Engineer: The surface this antibody Fv covers is a patch of helices, loops and a short stretch of strand on a DUF2726 domain-containing protein from Acinetobacter.

The target is: MVSLTLLLYITLSKKSKSEKTIEPIDTSDLDDFEDESIQTTDLLMKYEQDYYYRIQNMLPDNVLMHCQVSFSAFLTSKTVKIRNSFNRAHCDVLLTTLDFKVLLIIEIDGSSHRSHRVQARDRKRDNITQSAGIPTIRIDDSFSDRSIKRLIEKEINQKYSELNKIA

The starting design is: VH: QVQLVQSGAEVKKPGASVKVSCKASGYSFKMYKMNWVRQAPRQGLEWMGMIKPYNGDTRYAQKFKDRVTMTRDTSTSTVYMELSSLRSEDTAVYYCARSFKPSPGDSRGYWGQGTLVTVSS VL: DIVMTQTPLSLSVTPGQPASISCRSSESPEDLITANLVYWYLHKPGQPPQLLIYLLSNRASGVPDRFSGSGSGTDFTLKISRVEAEDVGVYYCMQKYDGLLTFGGGTKVEIK

The predicted pose of the binder on its target:
């Protein structure tokens, strides 16, 4: 949804005024949006939507679920190079407490079969989040609801216990 | 705003069945379980079971599991509770209640208005 | 299956005086994050149950601060610091345990 600023009408002279020479307002930035086709997409693919509803119905009342969360929303570093290594990454699902303390990342994969390249990428991402003390589980079509629920419960209870020791 | 609207009161004879509907609006129907709770005259609140609207999975309280069936229609955002082999002690007000999930600024419980079912012999 | 035992069965309270309602669960959840899935409701005739307290001690939207919940393990308490005429009704505790919702037997609160 990008067109909000285009509703800010900058008067290009539809009606001439002869009394005063006014330079046209520069609309070149608005033309950039018109030349670039910007469209909405669905936040989640269909198979991800199925998992979203399933996971939501597994969670305790005191756990919040967020989707498509940028790593930069919950990770930081004093080092610019480290921040650049994760600033374009995001997770499929993030679980938090009601006061938004991070509990668990859930990655939803479309297939149980992964190439070496996909496995290496996933390991890099897991190293980033693990160094911050955030667990990740990866699920795909080989997991039952019962097994997903057990993994979630195990990880959130462990992380919640750790948060209570720090507080 | 979240709203749960139930079907109207019913009068049934012993041995019959009743099917109560609960139409949901104002929220994502598939995101929340729907519970059914009843209260008979001079008795407490009694949980009957729940349904997950996204796939239709159910869980029933042991007392009702042989007589209750819960279903849903996602196209109309409606859940149904059917209780069979009715007895006079099934005379009660039946409520649907959306599962509770607090968020900043919204910590309300959402219940239907209730449906009186009278089983008269 | 758990049992929630609620005491007293009824209270008759002079307006402005405190009230305290106890609820005891037959079992306690082992998980820390689920241990506090305890809720309090007020049920008035002709109305749906009204949520008062969620997750042991949090007041629901619109609930006056004279209501408070507390407890741990298997013992839970609802307190009303000053009972008012509008507080008349039947109070229920409820615990979510192992995917089940279990209500206490109820406590009727009346004004003297």

Analyst: Every structure and outcome here is a model's prediction, plausible but untested by experiment. Numbering runs sequentially along each chain, and residues without a heavy or light label are the target's.

Engineer: What does M to A at heavy position 31 do?

Analyst: This CDR-H1 methionine rests against target Y52, Y53 and Q56. The candidate ranks higher and becomes the running best. Alanine keeps only the Y53 contact, which suggests the extra bulk is unhelpful.

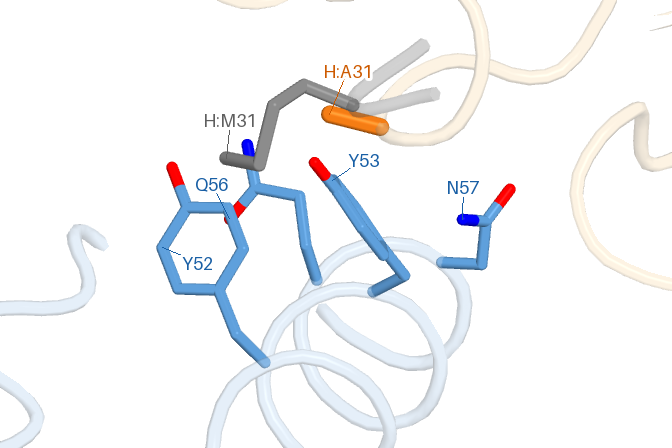
M to A at heavy position 31 near target Y52, Y53, Q56 and N57, with the old side chain gray, the new orange and the target blue. Only one of the repeated predictions is pictured each time, with dashes for its possible hydrogen bonds; the text follows the consensus of the predictions, so the two can differ.

Engineer: And S to P at heavy position 28, with K to G at heavy position 33?

Analyst: In CDR-H1, the serine grazes target Y53 and the lysine lies against N57. The pair is predicted to be deleterious. Proline has no stable contact, glycine hardly reaches N57, and heavy K101 loses its D61 packing and its hydrogen bond to V63's backbone. Either mutation could reshape the loop.

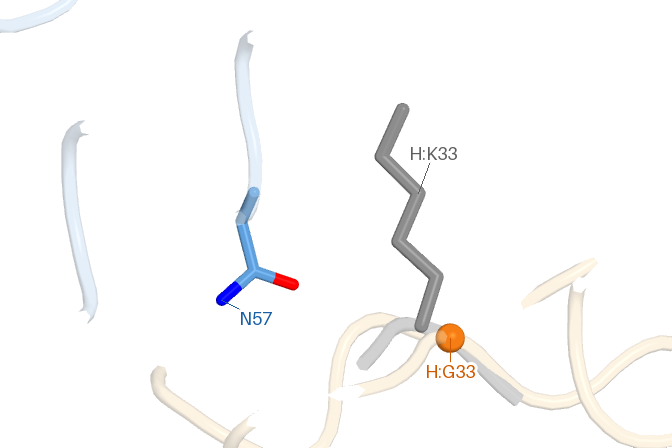
K to G at heavy position 33, beside target N57.

Engineer: Y to R at heavy position 32, with L to I at light position 32?

Analyst: The tyrosine brushes target Q56 and N57, while the leucine, in CDR-L1, meets S161. This candidate ranks far lower. No reliable binding arrangement emerges, so contacts cannot show which mutation is responsible.

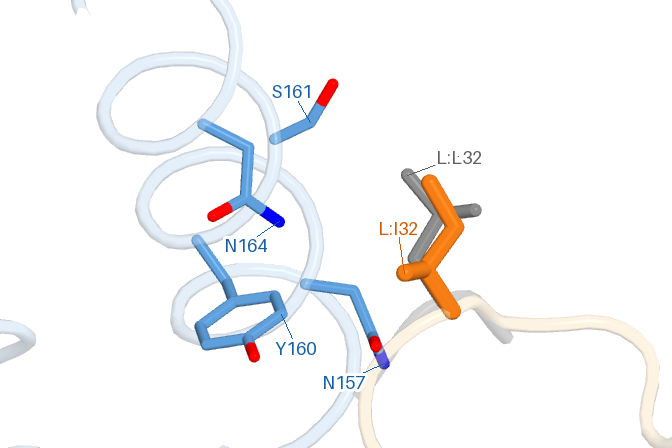
L to I at light position 32, near target N157, Y160 and S161.

Engineer: What about Y to V at heavy position 54?

Analyst: This CDR-H2 tyrosine covers helical residues Y53, R54 and N57 and hydrogen-bonds to D145. The mutation is predicted to be neutral, so the running best keeps tyrosine. Valine still touches Y53 and R54, while other contacts shift both ways. The ring and its hydrogen bond appear dispensable.

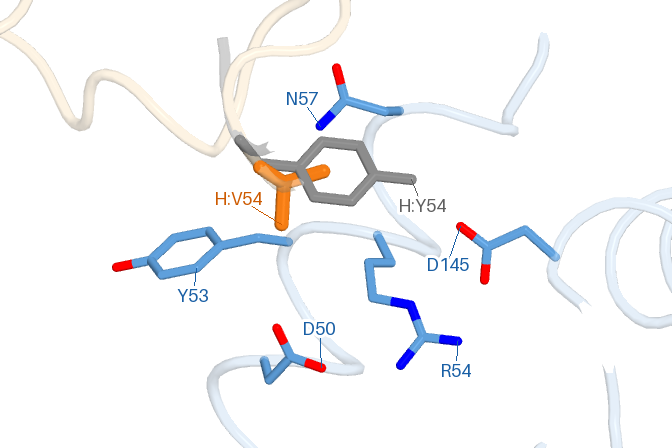
Y to V at heavy position 54, near target Y53, R54, N57 and D145.

Engineer: Y to Q at heavy position 32?

Analyst: That tyrosine only skims target Q56 and N57. Predicted affinity is lower with glutamine. It skims the same residues, while heavy P104 leaves F100 and heavy Y54 gains a hydrogen bond to D50. Perhaps the ring supports the binder's own loops.

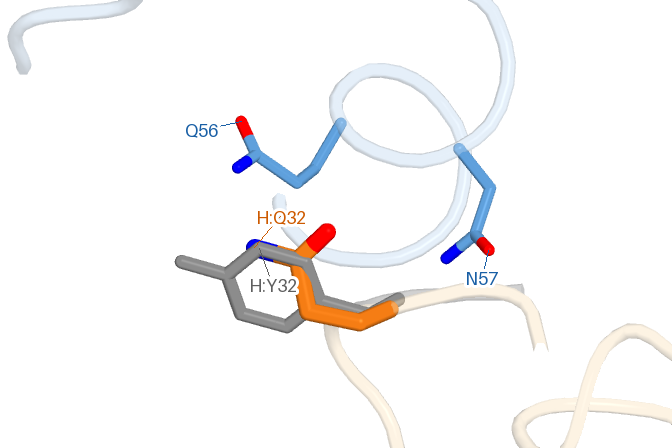
Y to Q at heavy position 32, beside target Q56 and N57.

Engineer: K to S at heavy position 30, plus I to D at light position 33?

Analyst: The lysine touches target Y53, and its backbone hydrogen-bonds to N57. The isoleucine nestles among V63, I156, N157 and Y160, its backbone bonding to N62 and N157. The pair is predicted to destabilize the complex greatly, leaving the binder's placement uncertain. A charge in that largely hydrophobic patch is a plausible cause, though neither mutation is isolated.

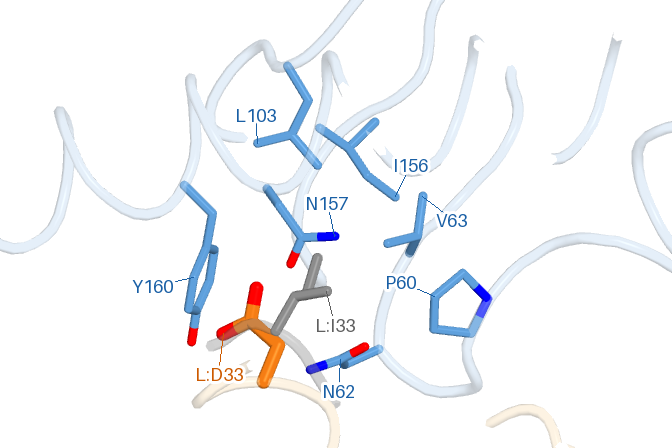
I to D at light position 33, overlaid on the earlier pose, near target V63, I156, N157 and Y160.

Engineer: How about S to T at heavy position 28, with K to G at heavy position 33?

Analyst: Again, the serine just reaches target Y53 and the lysine contacts N57. This is expected to be a much weaker binder. It has no dependable pose, so the size of the drop goes unexplained.

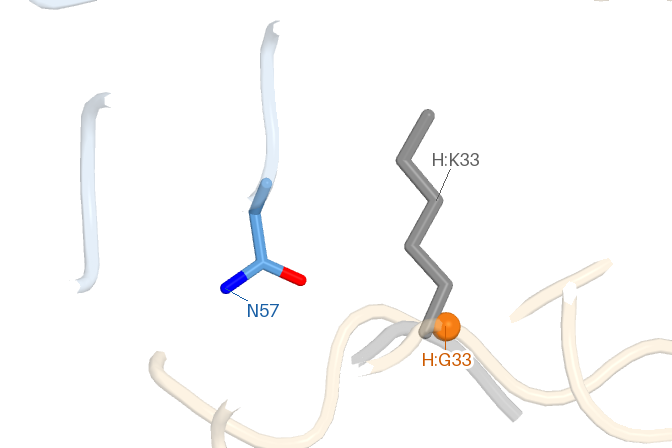
K to G at heavy position 33, with target N57.

Engineer: Y to R at heavy position 54, and T to N at light position 34?

Analyst: The tyrosine engages target Y53, R54, N57 and D145, and the threonine sits against P60. The candidate ranks far below the running best, with its geometry unresolved. Since valine is tolerated at heavy position 54, repulsion from target R54 seems likelier than a need for the ring, but the asparagine could also be responsible.

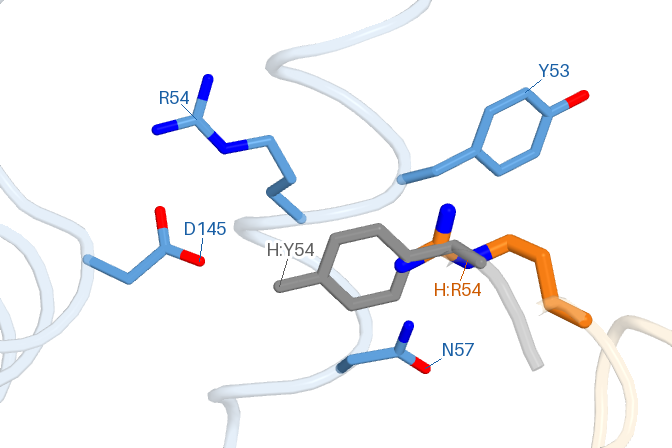
Y to R at heavy position 54, near target Y53, R54, N57 and D145.

Engineer: A to N at heavy position 31, with K to Y at light position 96?

Analyst: The alanine touches target Y53, and the CDR-L3 lysine forms a salt bridge with D61. Predicted affinity is far lower, and the binder cannot be placed with confidence. Tyrosine cannot replace that charge pairing, and asparagine may crowd the helix. Either could matter.

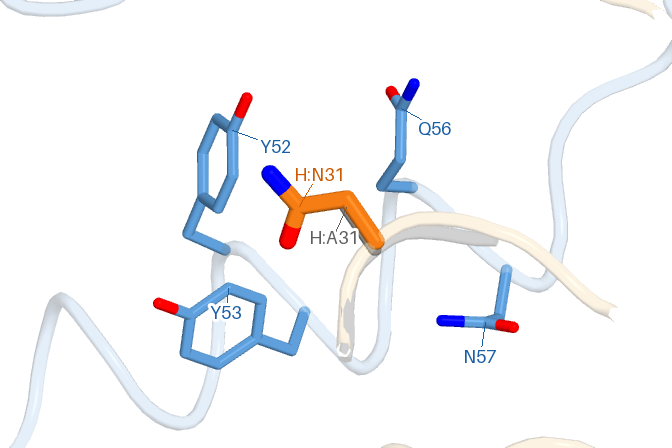
A to N at heavy position 31, overlaid on the earlier pose, near target Y52, Y53, Q56 and N57.

Engineer: K to G at heavy position 33, with T to Y at light position 34?

Analyst: The lysine leans on target N57, the threonine on P60. Together the mutations are predicted to be beneficial, and both enter the running best. Tyrosine keeps P60 and reaches E153, packing against it and forming a hydrogen bond. Light L32 gains Y160 packing and a backbone hydrogen bond to N157. Glycine scarcely meets N57, so tyrosine's reach is an appealing explanation, but their contributions are not separated.

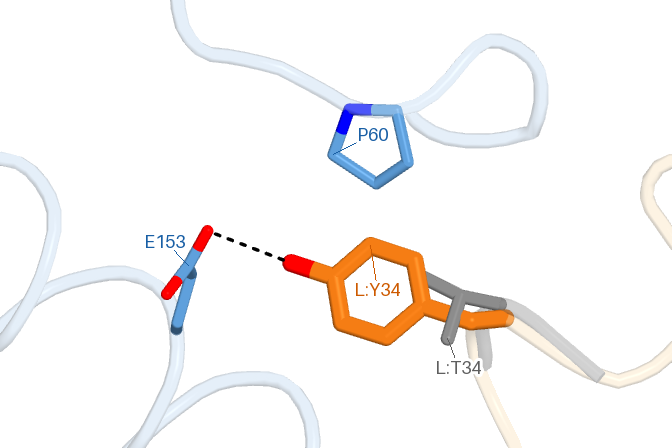
T to Y at light position 34, beside target P60 and E153.

Engineer: S to A at heavy position 28, and Y to I at light position 34?

Analyst: The serine brushes target Y53, while the tyrosine spans P60 and E153. This candidate ranks much lower. Alanine makes no lasting contact, isoleucine retains only P60, and packing is lost between heavy Y54 and N57 and between light I33 and N157. That fits a role for the E153 bond, although every candidate altering heavy S28 so far also loses ground.

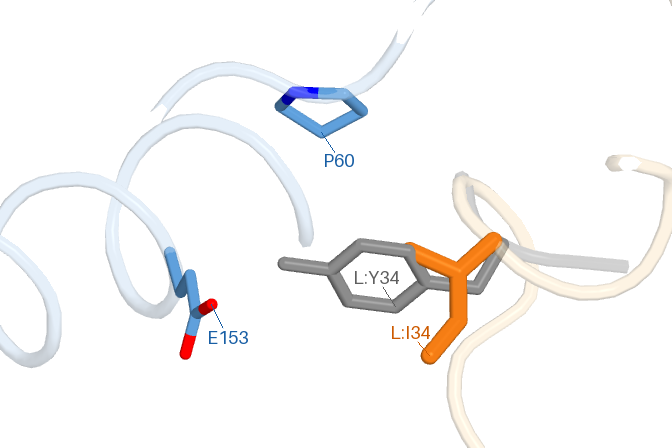
Y to I at light position 34, beside target P60 and E153.

Engineer: What of L to F at light position 37, with G to D at light position 99?

Analyst: The CDR-L1 leucine grazes target D61 and N62, and the CDR-L3 glycine has no consistent contact. The pair is predicted to stabilize the complex and is carried forward. Phenylalanine lies across P60, D61 and N62, while aspartate just reaches K149. Light I33 trades N62 and V63 for P60, and heavy P104 gains L64. Fuller coverage of the loop and attraction to K149 may both help.

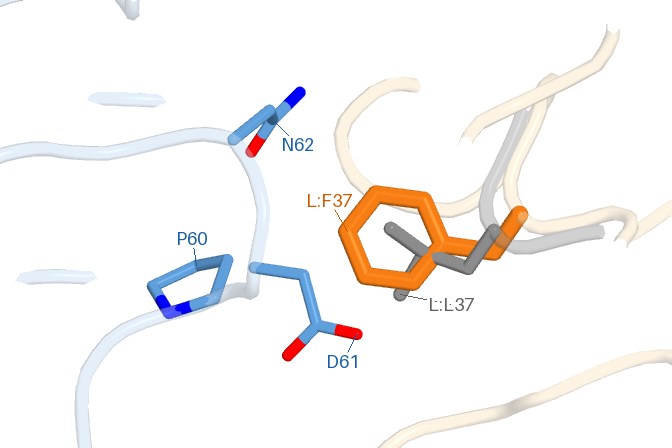
L to F at light position 37, near target P60, D61 and N62.

Engineer: K to H at heavy position 30, with D to S at light position 98?

Analyst: The lysine contacts target Y53 and N57. The aspartate forms a salt bridge with K149, though it lies near the similarly charged E153. This is expected to be a weaker binder. Histidine preserves the lysine's contacts, while serine offers K149 only a hydrogen bond, making the lost salt bridge the likelier cause.

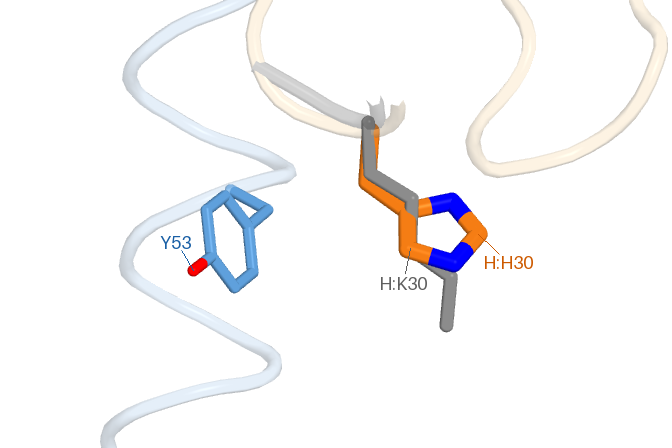
K to H at heavy position 30, beside target Y53.

Engineer: P to L at heavy position 104, plus L to I at light position 32?

Analyst: The CDR-H3 proline rests on target L64 and F100, and light L32 lightly touches N157 and S161. The candidate ranks lower. Heavy L104 meets Q56 instead, heavy S103 takes over L64, and the backbone of light I32 bonds to N157, while light I33 loses P60 and E153. Proline's rigid hydrophobic fit may be missed, but either mutation could contribute.

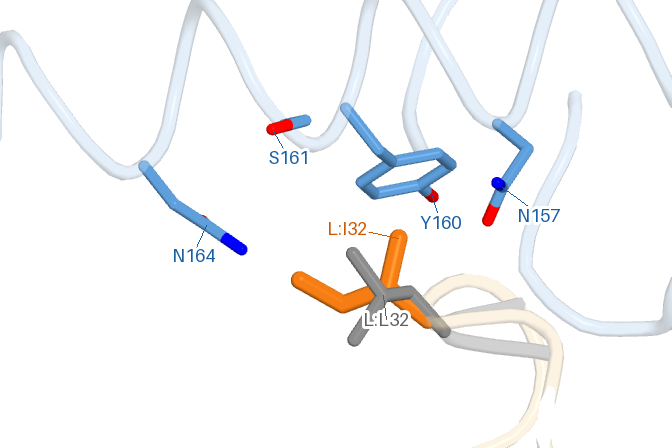
L to I at light position 32, near target N157, Y160 and S161.

Engineer: Y to F at light position 39?

Analyst: The tyrosine hydrogen-bonds to target D61. Removing its hydroxyl is predicted to be deleterious. Phenylalanine makes only faint contact with D61, suggesting that the bond matters.

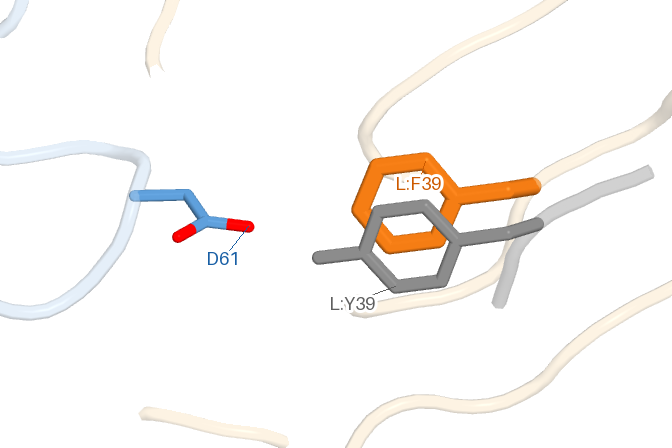
Y to F at light position 39, beside target D61.

Engineer: And K to R at heavy position 101, together with Y to F at light position 39?

Analyst: The CDR-H3 lysine hydrogen-bonds to the backbone of target L59 and P60, and the tyrosine to D61. Predicted affinity is lower than for the running best. Arginine adds bonds to the Q56 and V63 backbones and packs against L59, but phenylalanine again loses the D61 bond. The additions apparently do not compensate.

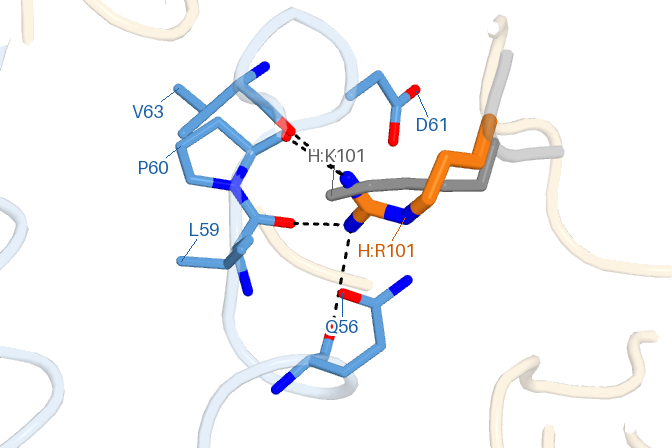
K to R at heavy position 101, near target Q56, L59, P60, D61 and V63.

Engineer: Which design is best overall?

Analyst: The one combining M to A at heavy position 31, K to G at heavy position 33, T to Y at light position 34, L to F at light position 37 and G to D at light position 99. It ranks far higher than the start, with a confidently predicted interface.

Its sequence is: VH: QVQLVQSGAEVKKPGASVKVSCKASGYSFKAYGMNWVRQAPRQGLEWMGMIKPYNGDTRYAQKFKDRVTMTRDTSTSTVYMELSSLRSEDTAVYYCARSFKPSPGDSRGYWGQGTLVTVSS VL: DIVMTQTPLSLSVTPGQPASISCRSSESPEDLIYANFVYWYLHKPGQPPQLLIYLLSNRASGVPDRFSGSGSGTDFTLKISRVEAEDVGVYYCMQKYDDLLTFGGGTKVEIK

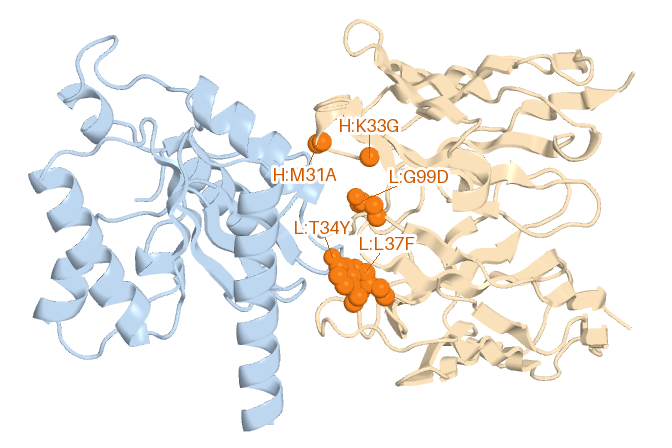
The whole final complex, with the target pale blue, the binder pale orange and side chains that differ from the start as orange spheres.

Engineer: So what does this target want from a binder?

Analyst: The predictions favor surrounding the target loop from L59 to N62, with a positive charge at light 96 and a hydroxyl at light 39 for D61, an aromatic ring at light 37, and a donor to its backbone at heavy 101. Along the helix bearing E153, they favor hydrophobic light I33, hydrogen-bonding light Y34, and acidic light D98 facing K149. Heavy 31 does better small, and heavy P104 suits L64 and F100.

They disfavor replacing heavy Y32 or removing the light Y39 hydroxyl. Charge at light 33, arginine at heavy 54 and changes at heavy 28 also look risky, though these warnings, like most of the preferences, rest on paired mutations.